A tyrosine on one helix of the target, a eukaryotic cyclin-like domain-containing protein, is the landmark of this binding site. Facing it is a helical minibinder of 70 residues.

Target sequence: MQKESRTVTLQNGKRRIQQLASQMNLNQHCVDTAFNFFKMAVSKQMTRGRKHTHVIAACLYLTCRAEKTPHMLLDFSDVLQVNVYTLGRTYLHLAKELCINLPDVGQ

Starting binder: MTLKEAFEIFGDEGLYEAYKEEYDSDRPDPEKAIRLLRKQYNILRREGEYRKAKAVKVLIKEFEKKRREQ

That tyrosine is Y85. Nearby on the target lie hydrophobic M72, L74 and L92, acidic D75 and D78, and basic R65 and R89. Every structure and binding effect here is a computed estimate that experiments would have to confirm. Mutations are always in the binder, and each mutant is compared with its parent, the best design so far.

## Positions 21 and 37

In helix 2, E21 grazes target Y61 and R65, while L37 in helix 3 rests on target L74. Is E21->Y with L37->A predicted to bind better, worse or the same?

About the same, so the parent stays. Y21 lies against R65, but A37 hardly reaches L74. A small gain may offset a small loss, or neither may matter much.

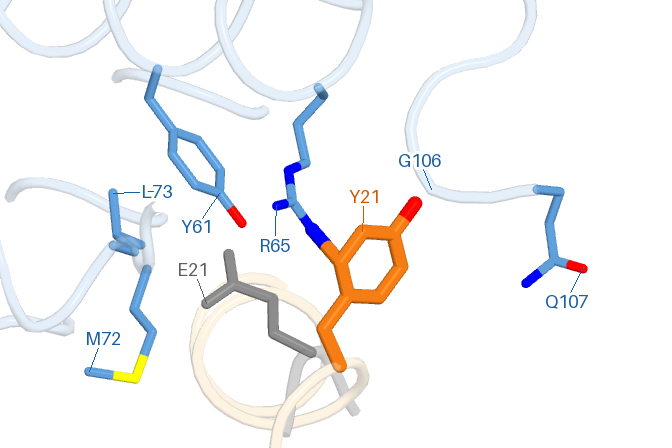
E21->Y near target Y61 and R65, with the old side chain gray, the new one orange and target residues blue. Dashes in these pictures mark polar contacts in a single prediction; some don't hold up in repeat predictions, and the text doesn't count them.

## Positions 36 and 37

L36 sits against target L74, D75 and D78, and L37 shares L74. What do L36->Y and L37->M do to predicted binding?

They impair it severely. The mutant cannot be placed reliably, so its contacts are unknown. Perhaps a ring and a longer chain overcrowd the space around L74.

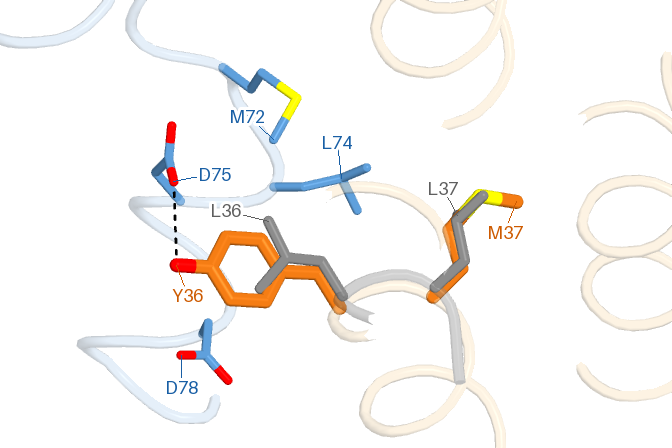
L36->Y and L37->M beside target L74, D75 and D78.

## Polar residues of helix 3

K32 touches target M72 and forms a salt bridge with D75, K39 pairs with target D78, and E47 hydrogen-bonds to target N83. Do K32->R, K39->E and E47->G give a firmer predicted hold?

No, a weaker one, with no trustworthy pose. Arginine keeps its charge, but E39 would probably repel D78, and glycine both removes a bonding side chain and tends to loosen helices.

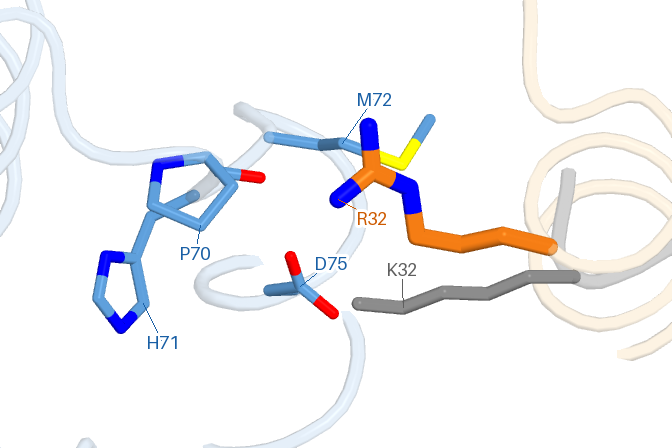
K32->R, laid onto the parent's pose, near target M72 and D75.

## Positions 33 and 52

A33 brushes target L74, and K52 in helix 4 lies on target Y85. How should A33->K with K52->R compare with the parent?

It is predicted to bind better and becomes the parent. K33 finds no steady partner, R52 stays on Y85, and binder E47 now packs against target N83. Arginine's flat end may suit the ring, but it also approaches the positive target R89, so the contacts leave the gain partly unexplained.

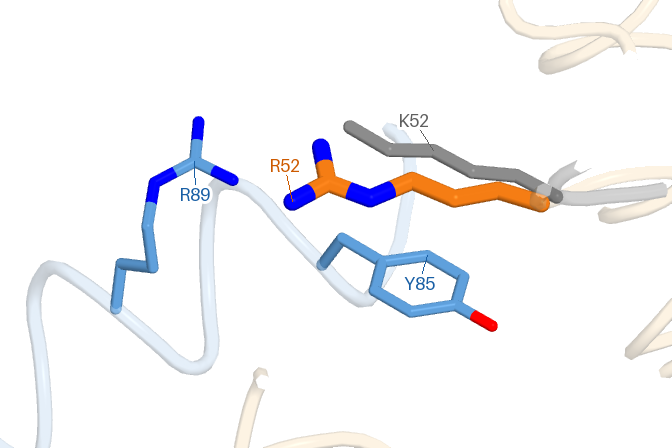
K52->R beside target Y85 and R89.

## Positions 23, 43 and 61

I43 touches target N83, while binder Y23 and K61 have no lasting target contact. What effect do Y23->L, I43->L and K61->E have?

They enhance predicted binding, and all are kept. L43 spreads across target Q81, V82 and N83, L23 brushes target L74, and E61 has no steady partner. Binder Y19 and E22 also gain contacts. Leucine, branching farther from the backbone, may fit this target loop better, though the credit cannot be divided.

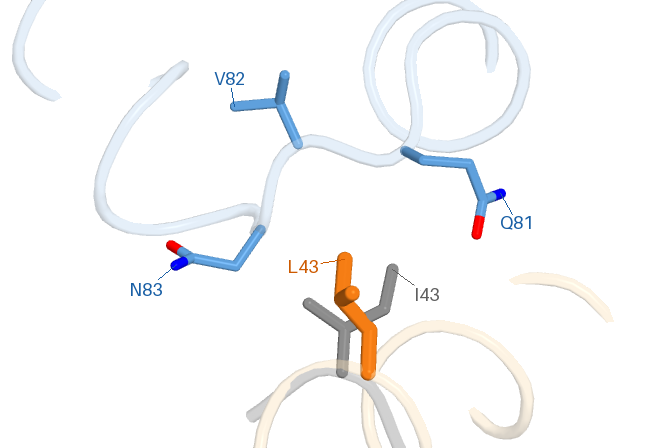
I43->L against target Q81, V82 and N83.

## Positions 19 and 22

Y19 covers target L73, L74, V84 and G88, hydrogen-bonding to the backbone of the last two. E22 touches target M72 and L73 and bonds to Y61 and the L73 backbone. Is the target expected to be held more firmly after Y19->L and E22->D?

Yes, and both carry forward. L19 only skims L74 and V84, while D22 keeps the hydrogen bonds and packs against Y61 and M72. Binder R27 gains target P70, and binder R46 bonds to target Q81. Shorter side chains may let the partners settle differently, outweighing the tyrosine's lost contacts.

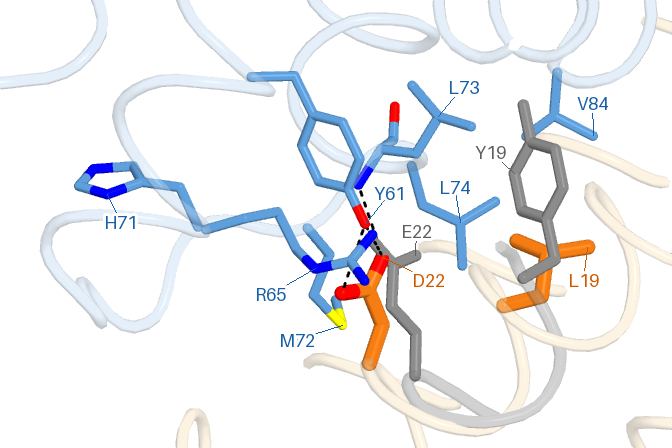
E22->D and Y19->L near target Y61, M72, L73, L74 and V84.

## Positions 43 and 44

L43 lies along target Q81, V82 and N83, and L44 touches target N83 and Y85. Would L43->F with L44->F be better, worse or no different?

Worse, by prediction. The rings touch the same residues as the leucines, and binder R46 loses its bond to Q81. The extra bulk may disturb the fit without reaching anything new.

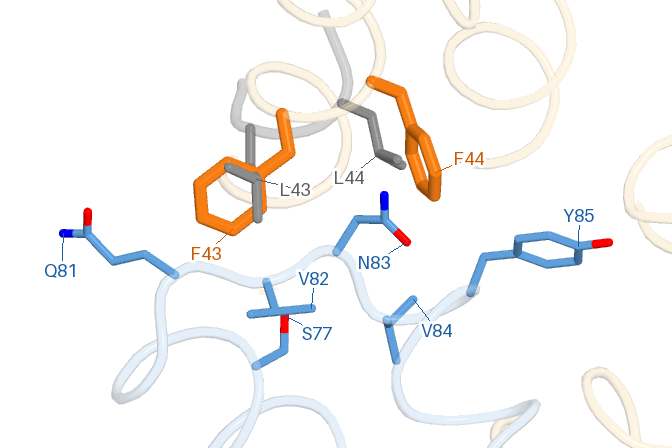
L43->F and L44->F along target Q81, V82, N83 and Y85.

## Positions 18, 43 and 47

A18 just reaches target Y61 and R65, L43 covers the target's Q81 to N83, and E47 bonds to N83. What follows from A18->F, L43->Q and E47->S?

Predicted binding falls sharply. F18 reaches target Y91, L92 and L102, but Q43 retains only N83, S47 loses steady contact, and the bond from binder R46 to Q81 goes. Either the loosened loop or an oversized ring could be responsible.

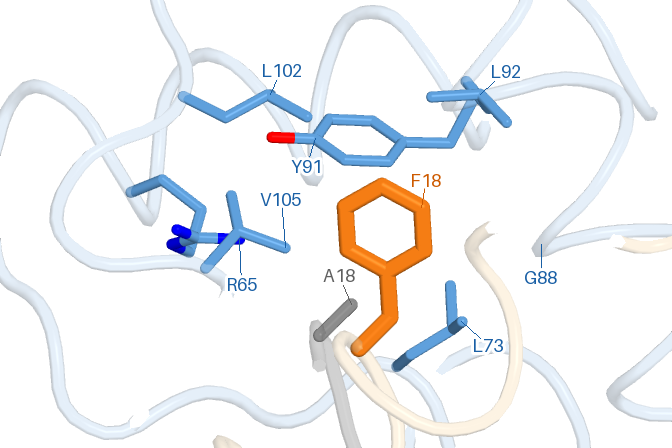
A18->F among target R65, Y91, L92 and L102.

## Positions 10, 52 and 64

F10 in helix 1 and R52 both lean on target Y85, with R52 adding a backbone hydrogen bond. E64 has no steady partner. Do F10->L, R52->K and E64->R tighten the modelled grip?

No, they loosen it. L10 and K52 still touch Y85, but the hydrogen bond is missing, and R64 finds no partner. Two flat groups may have cradled the ring better than their replacements do.

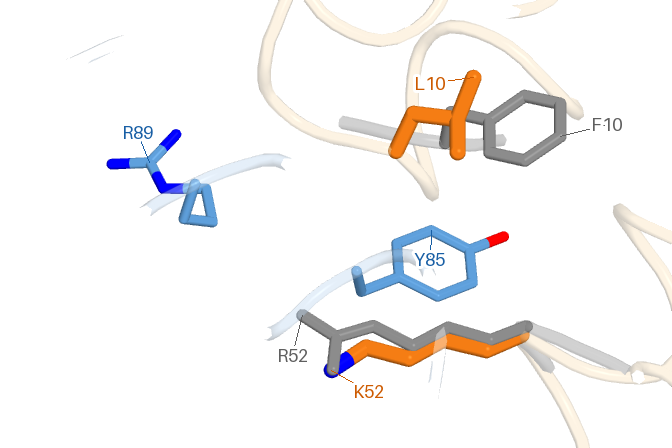
R52->K and F10->L near target Y85 and R89.

## Positions 19, 21 and 52

L19 skims target L74 and V84, E21 now forms a salt bridge with target R65, and R52 holds Y85. Where does L19->P with E21->L and R52->K stand against the parent?

Its predicted binding is far worse. K52 stays on Y85, but P19 and L21 make no steady contact, the binder shifts, and its D22 loses its hydrogen bonds. Proline probably distorts helix 2, while leucine cannot replace the charge pairing.

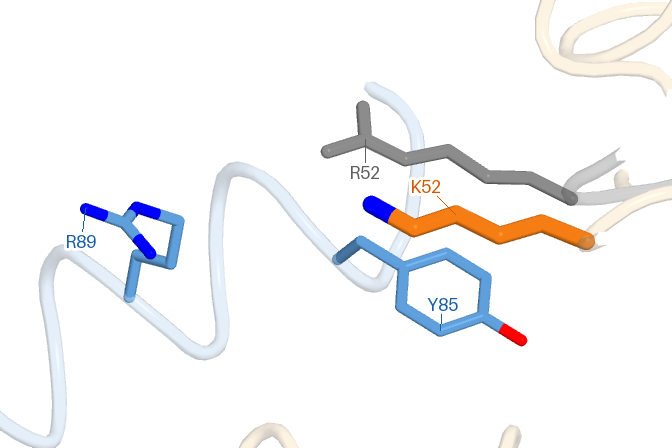
R52->K with target Y85 and R89.

## Positions 14 and 22

G14, in a loop, grazes target L92. D22 packs against target Y61 and M72 and bonds to Y61 and the L73 backbone. What do G14->Q and D22->P do?

They impair predicted binding. Q14 settles on L92, but P22 keeps only M72, and helix 3 loses bonds to target S77 and Q81. Proline cannot supply aspartate's hydrogen bonds, which plausibly help anchor helix 2.

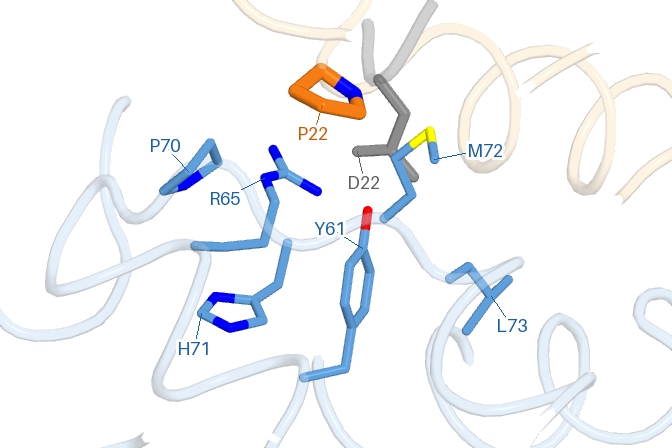
D22->P near target Y61, M72 and L73.

## Positions 32 and 60

K32 makes a salt bridge with target D75, and I60 in helix 4 has no regular contact. Do K32->Y and I60->M secure the target more firmly?

Yes, in the prediction, and this mutant becomes the parent. Y32 hydrogen-bonds to D75 and packs against both it and target M72, while M60 has no steady contact. Tyrosine probably suits this mixed patch by offering a ring to methionine and a hydroxyl to aspartate.

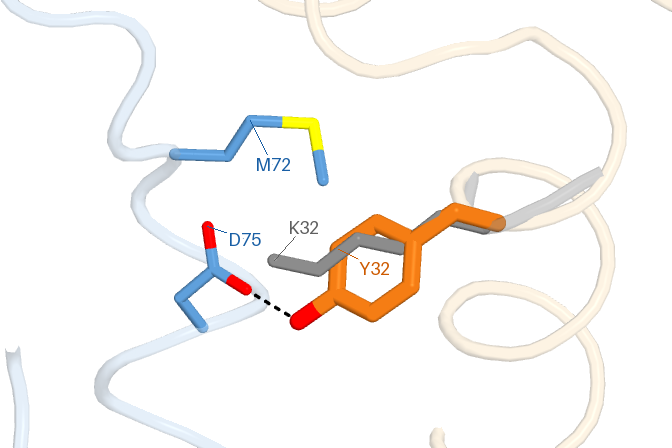
K32->Y beside target M72 and D75.

## Positions 9, 18 and 47

I9 brushes target Y85, A18 brushes target Y61, R65 and Y91, and E47 bonds to target N83. Is I9->V with A18->L and E47->Q better, worse or the same?

It is predicted to be better, and all three are retained. V9 and Q47 keep the old contacts, while L18 nestles among target Y61, R65, Y91 and L92. Filling that largely hydrophobic space is the likeliest explanation.

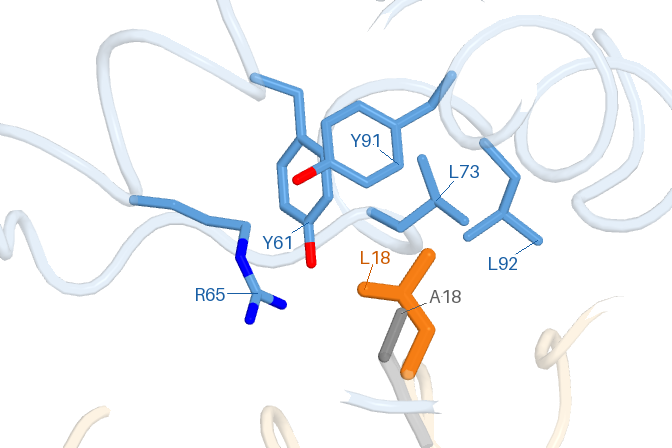
A18->L among target Y61, R65, Y91 and L92.

## Positions 17 and 27

E17 has no steady partner in this parent, and R27, in a loop, rests on target P70. How do E17->Y and R27->F affect binding?

They are predicted to impair it. Y17 finds no partner, F27 scarcely meets P70, and binder P28 slips off P70 too. A rigid ring may follow this loop less well than flexible arginine.

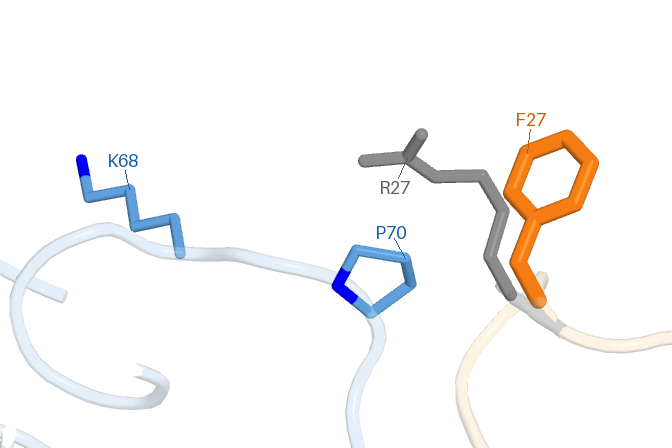
R27->F near target K68 and P70.

## Positions 10, 17 and 43

F10 rests on target Y85, E17 remains unpaired, and L43 touches target Q81 and N83. Is the hold firmer with F10->Y, E17->G and L43->I?

No, it is computed to be weaker. Y10 leaves Y85, I43 keeps only N83, and binder L18 loses target Y61 and R65. G17 makes no steady contact but may destabilize helix 2, adding to those losses.

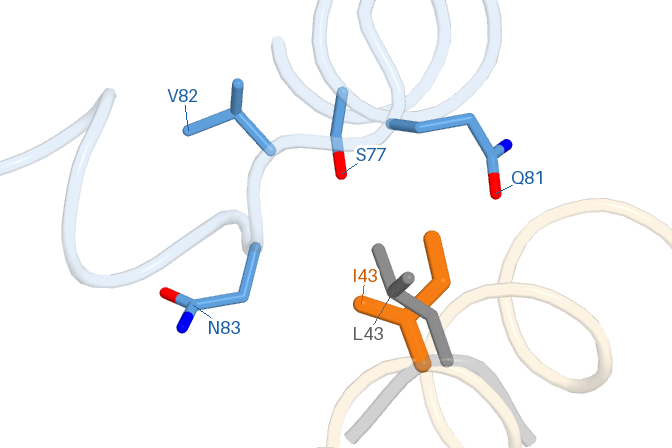
L43->I beside target Q81, V82 and N83.

## Positions 15 and 28

L15 in helix 2 touches target Y85, and the loop residue P28 lies on target P70 and M72. Does L15->F with P28->K come out ahead, behind or level?

Far behind in predicted binding. F15 adds target V84 and G88, and K28 trades P70 for a salt bridge with target D75. Yet binder L18 and K39 lose packing on target R65 and D78, respectively. The contacts hardly explain so large a drop, though the ring may act as a wedge, or the loop may need proline's stiffness.

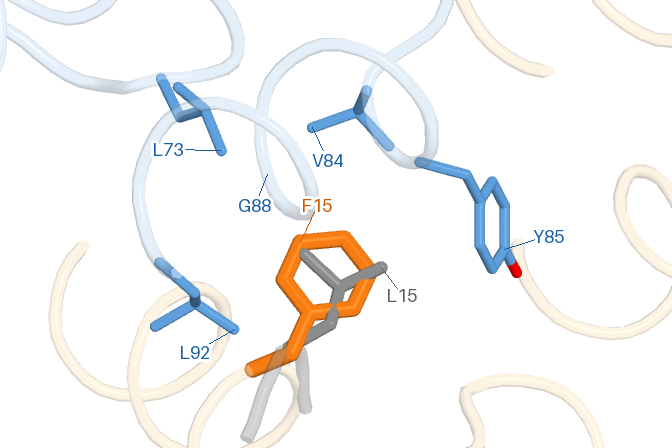
L15->F against target V84, Y85 and G88.

## Positions 18, 43 and 52

L18 sits among target Y61, R65, Y91 and L92, L43 touches target Q81 and N83, and R52 holds target Y85. What happens on restoring the starting residues with L18->A, L43->I and R52->K?

Predicted binding weakens. A18 only grazes Y61 and R65, and I43 loses Q81. K52 keeps arginine's contacts, hydrogen bond included, so the lost leucine packing seems the likelier cause.

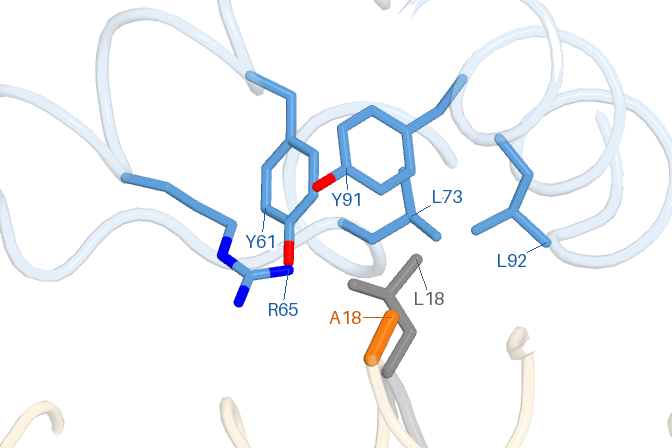
L18->A among target Y61, R65, Y91 and L92.

## What the target wants

The best design is the parent formed by adding I9->V, A18->L and E47->Q. It has a confidently modelled interface and is predicted to bind far better than the start.

Final binder: MTLKEAFEVFGDEGLYELLKEDLDSDRPDPEYKIRLLRKQYNLLRRQGEYRRAKAVKVLMEEFEKKRREQ

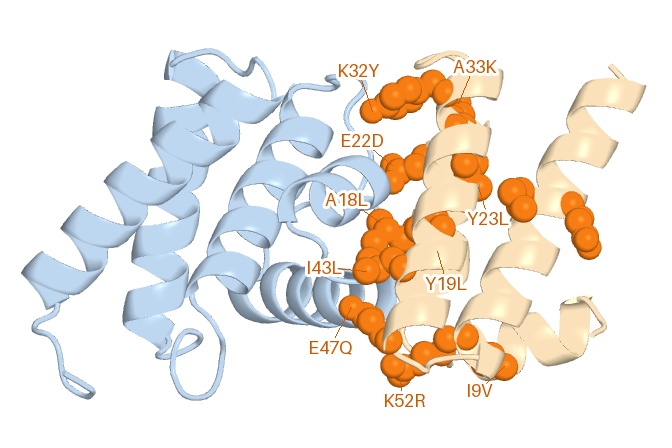
The final complex, with the target pale blue, the binder pale orange and side chains that differ from the start as orange spheres.

Since mutations always came in groups, each preference is an inference. Around target Y85, the predictions favor binder F10, L15, L44 and R52. On helix 2, they favor leucine at 18 to fill the space by target Y91 and L92, and acids at 21 and 22 to meet target R65, Y61 and the L73 backbone. Binder R27 and P28 cover target P70.

On helix 3, they favor tyrosine at 32 for target M72 and D75, leucine at 36 over target L74, and a positive charge at 39 opposite target D78. The target's stretch from S77 to V84 suits leucine at 43, flanked by the hydrogen-bonding Q40, R46 and Q47.

The predictions disfavor proline or glycine inside the binding helices, a negative charge facing D78, and phenylalanine or tyrosine in place of the leucines at 15, 36, 43 and 44. Added contacts alone promise little here, since several mutants gain them and are still predicted to bind worse.